# Mutations in a minibinder against a bacterial ACT domain-containing protein

The starting design was a 91-residue minibinder that sat against a bacterial ACT domain-containing protein, touching it with three strands and a helix. The structures and binding effects described here all came from computation rather than measurement.

Target sequence: MLVKQLSVFLENTPGRLYSVTSVLPENNVKIKALMLADTADFGVLRLIVDEPEKTLRILQENGYAAKITNAIAIEVCDSPFQQMQKILKLLSEKNINVEYMYAFSGETPGTALVVFRVDDLETAMEYLKRKKMTV

Starting binder sequence: GLEVTLYVMKDKEGKDYVLVLISHRGNLFGVPLPEELSDKILKEGKLSDEEIEKFLRDNANVIEFNAMFMGMGKLIPKIYEKIRKALRNFN

Co-folded model of the target and the binder:
Amino acid sequence: MLVKQLSVFLENTPGRLYSVTSVLPENNVKIKALMLADTADFGVLRLIVDEPEKTLRILQENGYAAKITNAIAIEVCDSPFQQMQKILKLLSEKNINVEYMYAFSGETPGTALVVFRVDDLETAMEYLKRKKMTV
Amino acid sequence: GLEVTLYVMKDKEGKDYVLVLISHRGNLFGVPLPEELSDKILKEGKLSDEEIEKFLRDNANVIEFNAMFMGMGKLIPKIYEKIRKALRNFN
């Protein structure tokens, strides 16, 4: 299934994460997932929130470069590493590049939603659905 | 080094909740405490061992998946130890 993800582009400077995480509590933003990974010259903070469009406006009003993108979410209940390898193998069979992947809590305790972004969203969704990797 | 920090956030109704942040070498991810555990730790400053183990059990797939993706897979036992310490004594 598709989820809306916020991407916030942060320069590699001291206090960058503290600055953004100060804005979100002051504006009553419920964070479902938060992940930061450094790549090259930037860090990209990835967020799943309950009100993505409101959160985007808050971030932009506070001077952050941010956008909403669609990402694929798959529920997993078993070994997270084996499920990651299985998903990556299936996508490689279709030559689909995975840009990033992370997890957050599912609706049922003990389950997780694996979120990932791919370069060919429609093909990936159709193939993963046919392989019974989506609900 | 590996750090676990408890961070107080507000939900859409303005109610406080606790986010467990796990960080290592510039990479991090967060796991929220459910409402009942957030309420307890903010009021009492700690969770019981039973409550801590339930939180870890309910979120093990999230914690371990993110840790492995971010190159922290060998640190998973230490991540759990640091989460336990943080939840036993939140000042």

The binder's third strand paired with a target strand, with backbone hydrogen bonds from binder Leu28 and Gly30 to target Leu36 and Leu34, respectively. Its first two strands lay against target Thr21, Pro25, Lys30 and Ile31. Its second helix covered a largely hydrophobic surface that included target Pro80, Phe81, Met101, Ala103 and Val114.

## Asn61Phe

Compared with the starting design, the Asn61Phe variant was predicted to bind far better. On the second helix, Asn61 had touched target Pro80 and hydrogen-bonded to the backbone of Cys77 and Gly110. The phenyl ring gave up those bonds and settled among target Val76, Pro80, Phe81, Ala103, Ala112 and Val114. Filling this hydrophobic pocket probably outweighed the lost polar contacts, which included binder Asp58's backbone bond to target Gly110. This variant became the current lead.

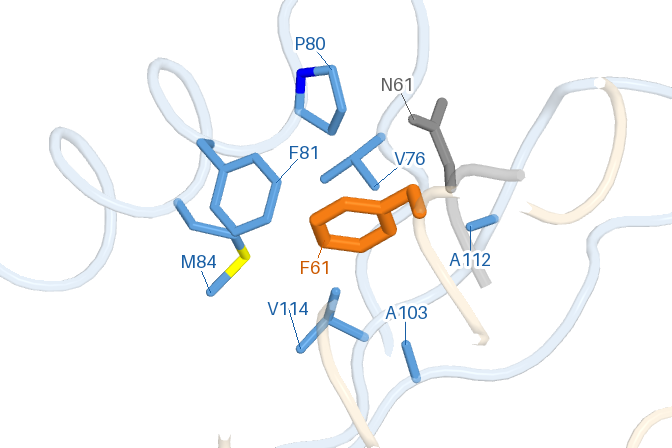
Asn61Phe, with the old side chain in gray, the new one in orange, and target residues including Val76, Pro80, Phe81 and Val114 in blue. In every panel, a dashed line is a polar contact in that particular model; the text counts only contacts that most of the models share.

## Tyr17Arg

Once Tyr17Arg was made, the modelled interaction was severely undermined. Tyr17, on the second strand, had rested against target Lys30 and hydrogen-bonded to the backbone of Ile31. Arginine found no lasting partner, and binder Lys10 and Asp11 lost contacts with the same target loop. A flexible positive side chain was probably a poor substitute for a ring beside a lysine. Tyr17 stayed.

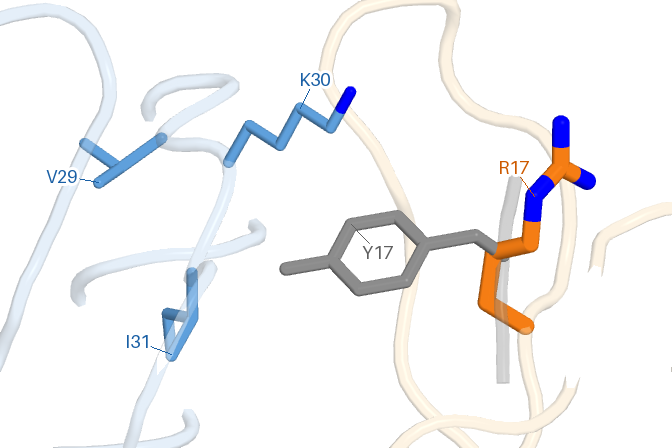
Tyr17Arg beside target Val29, Lys30 and Ile31.

## Phe29Lys

The predicted change in binding for Phe29Lys was a large decrease. Phe29, on the third strand, had only grazed target Leu34 and Met35, yet the variant could not be placed reliably on the target. Such light contacts did not explain the drop. The ring may have supported the binder's own fold around the pairing strand, and it was retained.

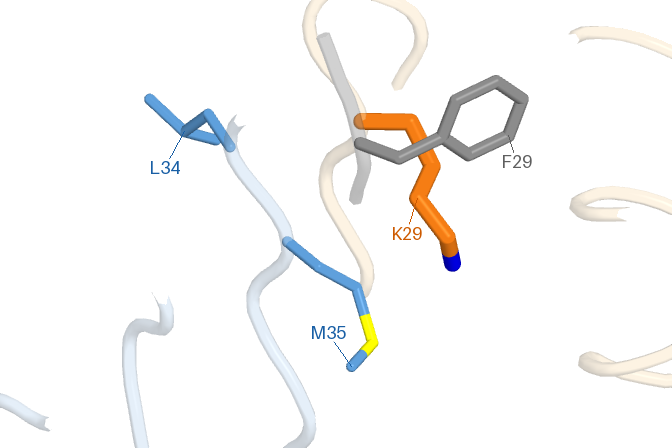
Phe29Lys near target Leu34 and Met35.

## Lys54Ala

The Lys54Ala variant kept about the same predicted affinity as the current lead. Lys54, on the second helix, had just brushed target Pro109, and alanine made no persistent contact. The lysine apparently contributed little to the interface, and the mutation was not carried forward.

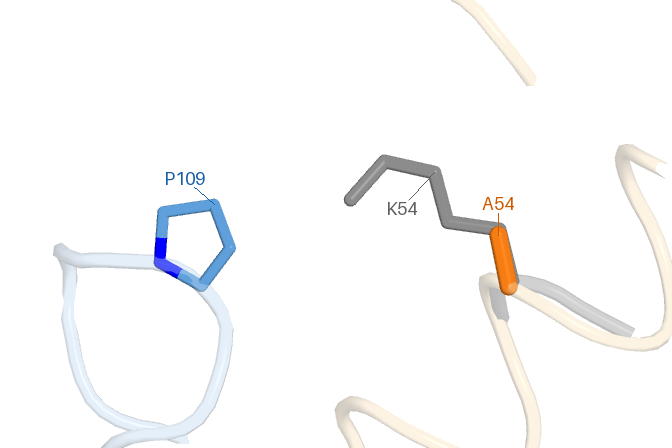
Lys54Ala near target Pro109.

## Asn27Tyr

The Asn27Tyr variant was expected to roughly match the current lead's affinity. On the third strand, Asn27's hydrogen bond to the backbone of target Asp38 gave way to tyrosine packing against target Ala37. Among other small gains, binder Gly26 picked up a backbone bond to Asp38. The exchange seemed to balance out, and Asn27 stayed.

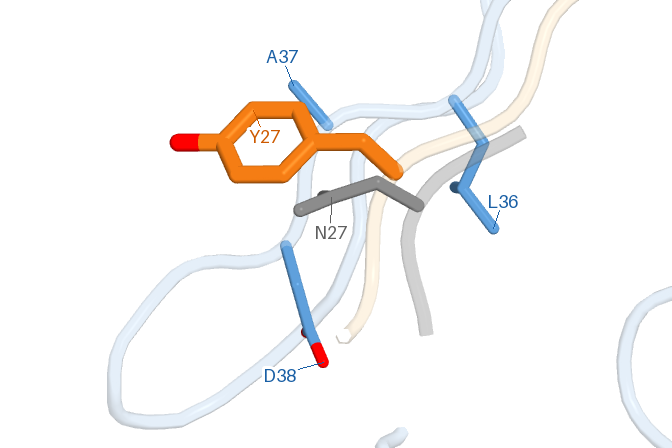
Asn27Tyr alongside target Leu36, Ala37 and Asp38.

## Phe65Met

Introducing Phe65Met left predicted binding intact. From the second helix, Phe65 had contacted target Met101, Tyr102, Ala103 and Val114. Methionine kept the last three and reached Met84 in place of Met101. A flexible hydrophobic side chain could apparently cover this patch about as well as a ring. The current lead kept Phe65.

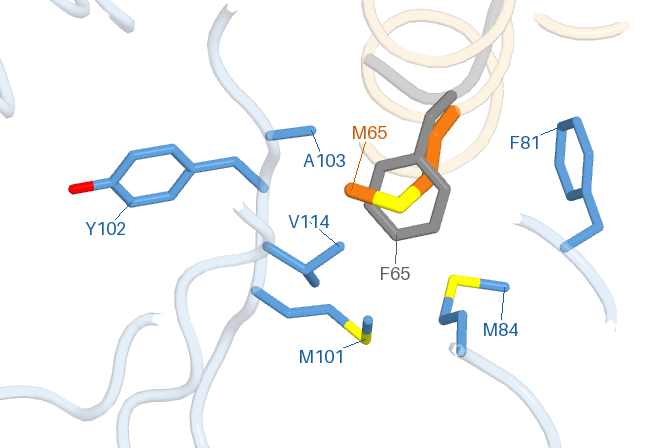
Phe65Met among target Met84, Met101, Tyr102, Ala103 and Val114.

## Asp58Lys

Set against the current lead, Asp58Lys was judged worse in computed binding. Asp58, on the second helix, had leaned on target Pro109 and Gly110, whereas lysine held no steady contact. Neither target residue is charged, so the cost may have come from losing a short side chain's fit against that loop, although the charge reversal could also have mattered. The mutation was dropped.

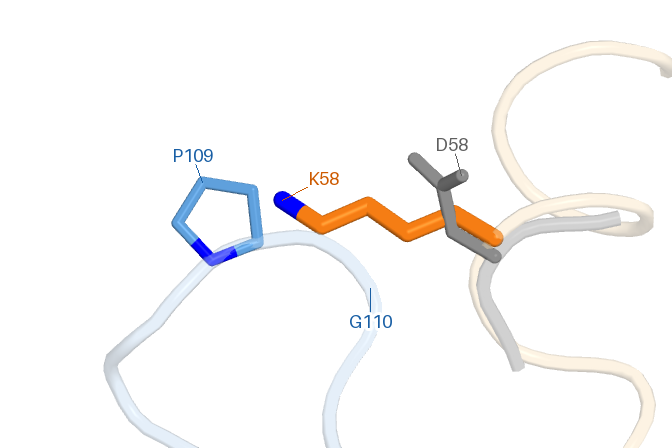
Asp58Lys beside target Pro109 and Gly110.

## Leu28Ile

With Leu28Ile in place, the modelled interaction was about as strong as before. Both side chains reached from the third strand to target Leu17 and Leu36, and the backbone bond to Leu36 survived. Moving the branch point at constant size seemed to matter little, and the current lead was unchanged.

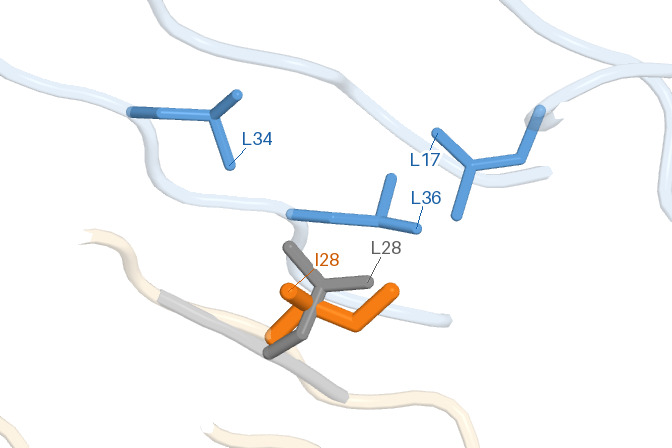
Leu28Ile facing target Leu17, Leu34 and Leu36.

## Leu28Ala

For Leu28Ala, the prediction was a large increase in binding. Alanine kept the backbone bond to target Leu36 but lost the side-chain packing against Leu17 and Leu36. Meanwhile, binder Leu21 came into contact with target Leu17.

One reading is that leucine and isoleucine were similarly bulky for this spot, while alanine let the neighboring strand settle against the target. The contacts alone did not account for the size of the gain. This variant became the current lead, carrying Leu28Ala/Asn61Phe.

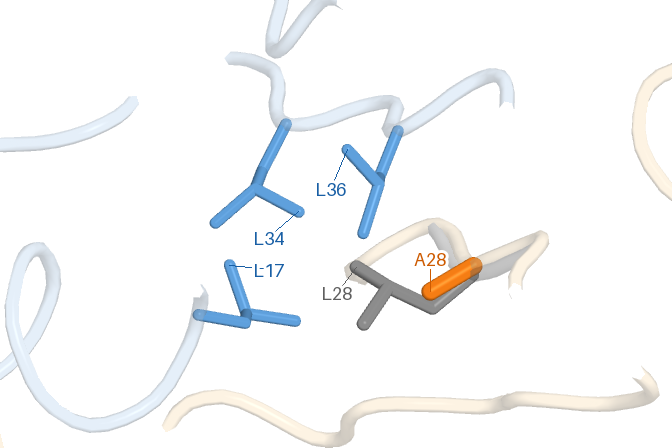
Leu28Ala facing target Leu17, Leu34 and Leu36.

## Phe61Tyr

The Phe61Tyr variant lost a great deal of predicted affinity. Tyrosine hydrogen-bonded to the backbone of target Cys77 and touched Cys77 and Pro80, but lost phenylalanine's contacts with Val76, Phe81, Ala103, Ala112 and Val114. This resembled the arrangement with Asn61. Burying a hydroxyl without a partner is costly, so the ring probably turned out of the pocket to satisfy it. Phe61 stayed.

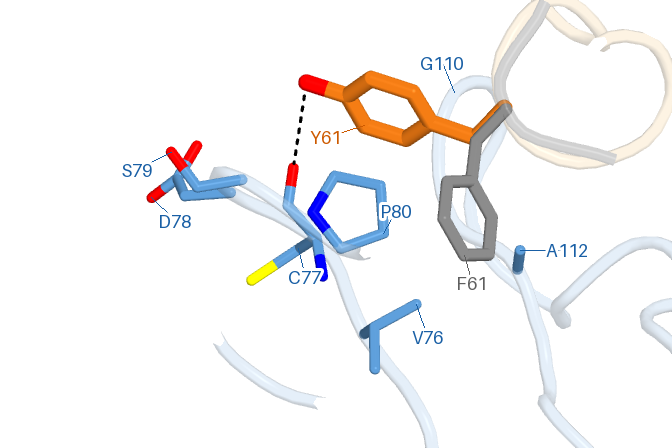
Phe61Tyr with target Val76, Cys77, Pro80, Gly110 and Ala112.

## Lys10Arg

The Lys10Arg variant was expected to hold about the same affinity as the current lead. On the first strand, arginine kept lysine's contact with target Pro25 and added packing against Asn28 and a backbone bond to Val29. These extra loop contacts apparently brought little net benefit, and the mutation was not adopted.

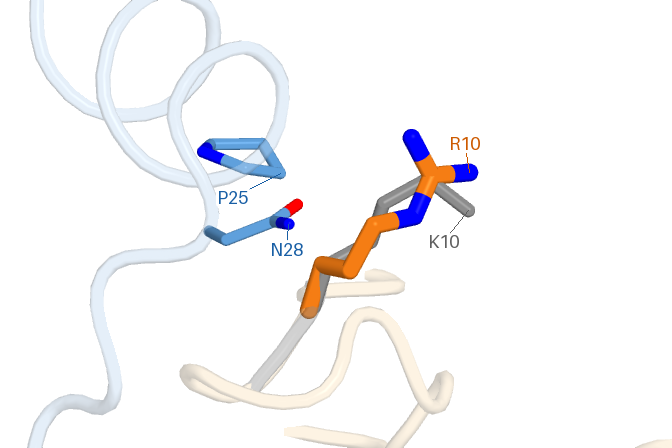
Lys10Arg near target Pro25 and Asn28.

## Asn27Asp

Introducing Asn27Asp sharply lowered predicted binding. Both residues hydrogen-bonded to the backbone of target Asp38, so no lost contact explained it. The likely problem was a new negative charge close to Asp38's own, which would also explain why neutral tyrosine had been tolerated. Asn27 was retained.

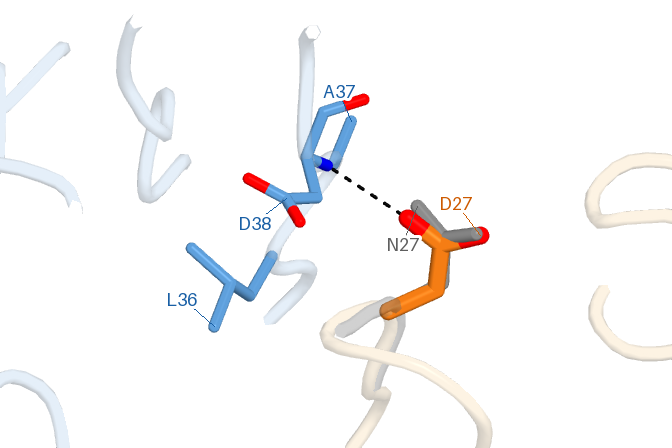
Asn27Asp alongside target Leu36, Ala37 and Asp38.

## Lys12Asn

Compared with the current lead, Lys12Asn was judged about equivalent in computed binding. Lys12, in a binder loop, had made a backbone bond to target Asn28. Asparagine instead hydrogen-bonded to target Asp50 and the backbone of Lys30. Polar contacts on a surface compete with water, which may be why the swap mattered little. It was not kept.

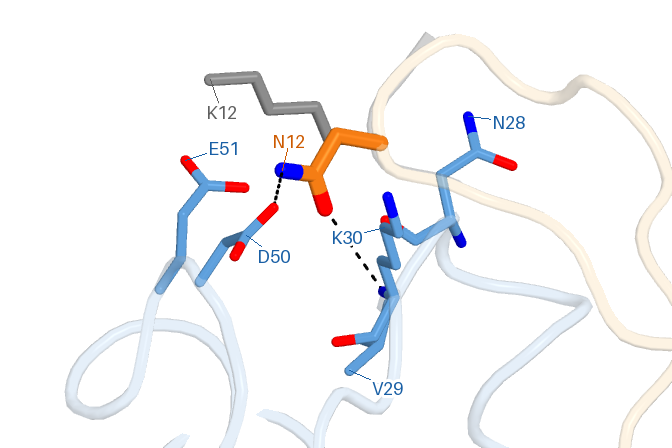
Lys12Asn near target Asn28, Lys30, Asp50 and Glu51.

## Phe69Gln

Once Phe69Gln was made, the modelled interaction was strengthened. Glutamine lay against target Met101 from the second helix, as phenylalanine had, while binder Phe65 lost its contact with target Ala103. The contacts offered no clear reason for the gain, though a partly exposed site might favor a slimmer, polar side chain. The current lead became Leu28Ala/Asn61Phe/Phe69Gln.

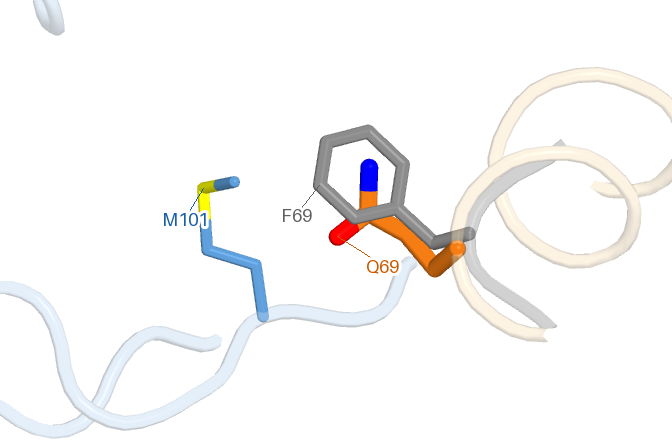
Phe69Gln beside target Met101.

## Asn66Leu

The computed effect of Asn66Leu was a large decrease in binding. Asn66, on the second helix, had touched target Ala103 and hydrogen-bonded to its backbone. Leucine's side chain could not make that bond and rested on target Tyr102 instead. Binder Phe65 also lost target Val114, and binder Gln69 lost target Met101, suggesting that the bond had helped seat the helix. Asn66 stayed.

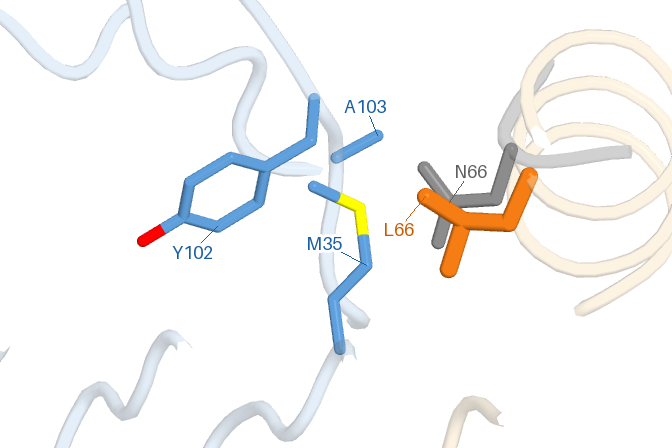
Asn66Leu with target Met35, Tyr102 and Ala103.

## Lys12Ser

The Lys12Ser variant roughly kept its predicted affinity. In the current lead, Lys12 only skimmed target Asn28, Lys30, Asp50 and Glu51. Serine made a backbone bond to Asn28 and a hydrogen bond to Asp50. As with asparagine, new polar contacts from this loop seemed to add little, and the mutation was left out.

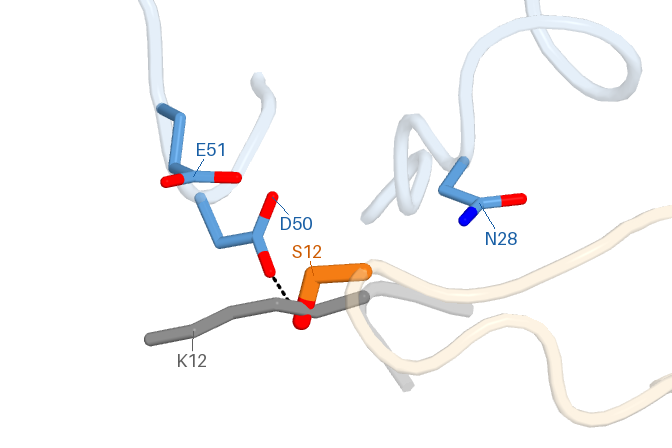
Lys12Ser near target Asn28, Asp50 and Glu51.

## The overall best design and what the target wants

The best design was Leu28Ala/Asn61Phe/Phe69Gln. It was predicted to bind far better than the start, with a confidently modelled interface.

Final binder sequence: GLEVTLYVMKDKEGKDYVLVLISHRGNAFGVPLPEELSDKILKEGKLSDEEIEKFLRDNAFVIEFNAMQMGMGKLIPKIYEKIRKALRNFN

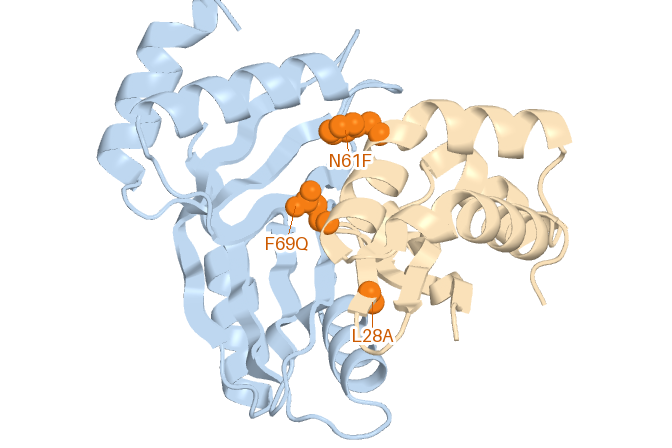
The final complex, with the target in pale blue, the binder in pale orange and the Leu28Ala/Asn61Phe/Phe69Gln side chains as orange spheres.

On the binder's second helix, the predictions favored phenylalanine at position 61, in the pocket around target Val76, Phe81 and Val114. They also favored a hydrophobic residue at 65, either phenylalanine or methionine, and asparagine at 66 to bond with the target backbone. Glutamine was preferred to phenylalanine at 69, and aspartate to lysine at 58.

On the binder's strands, the predictions favored backbone pairing through positions 28 and 30, with a small side chain at 28, a neutral one at 27, and the aromatic residues at 17 and 29. Binder positions 10, 12 and 54 tolerated the substitutions tried. The changes to avoid, going by the largest predicted losses, were a polar group at 61, leucine at 66, a negative charge at 27, and a positive side chain in place of the ring at 17 or 29.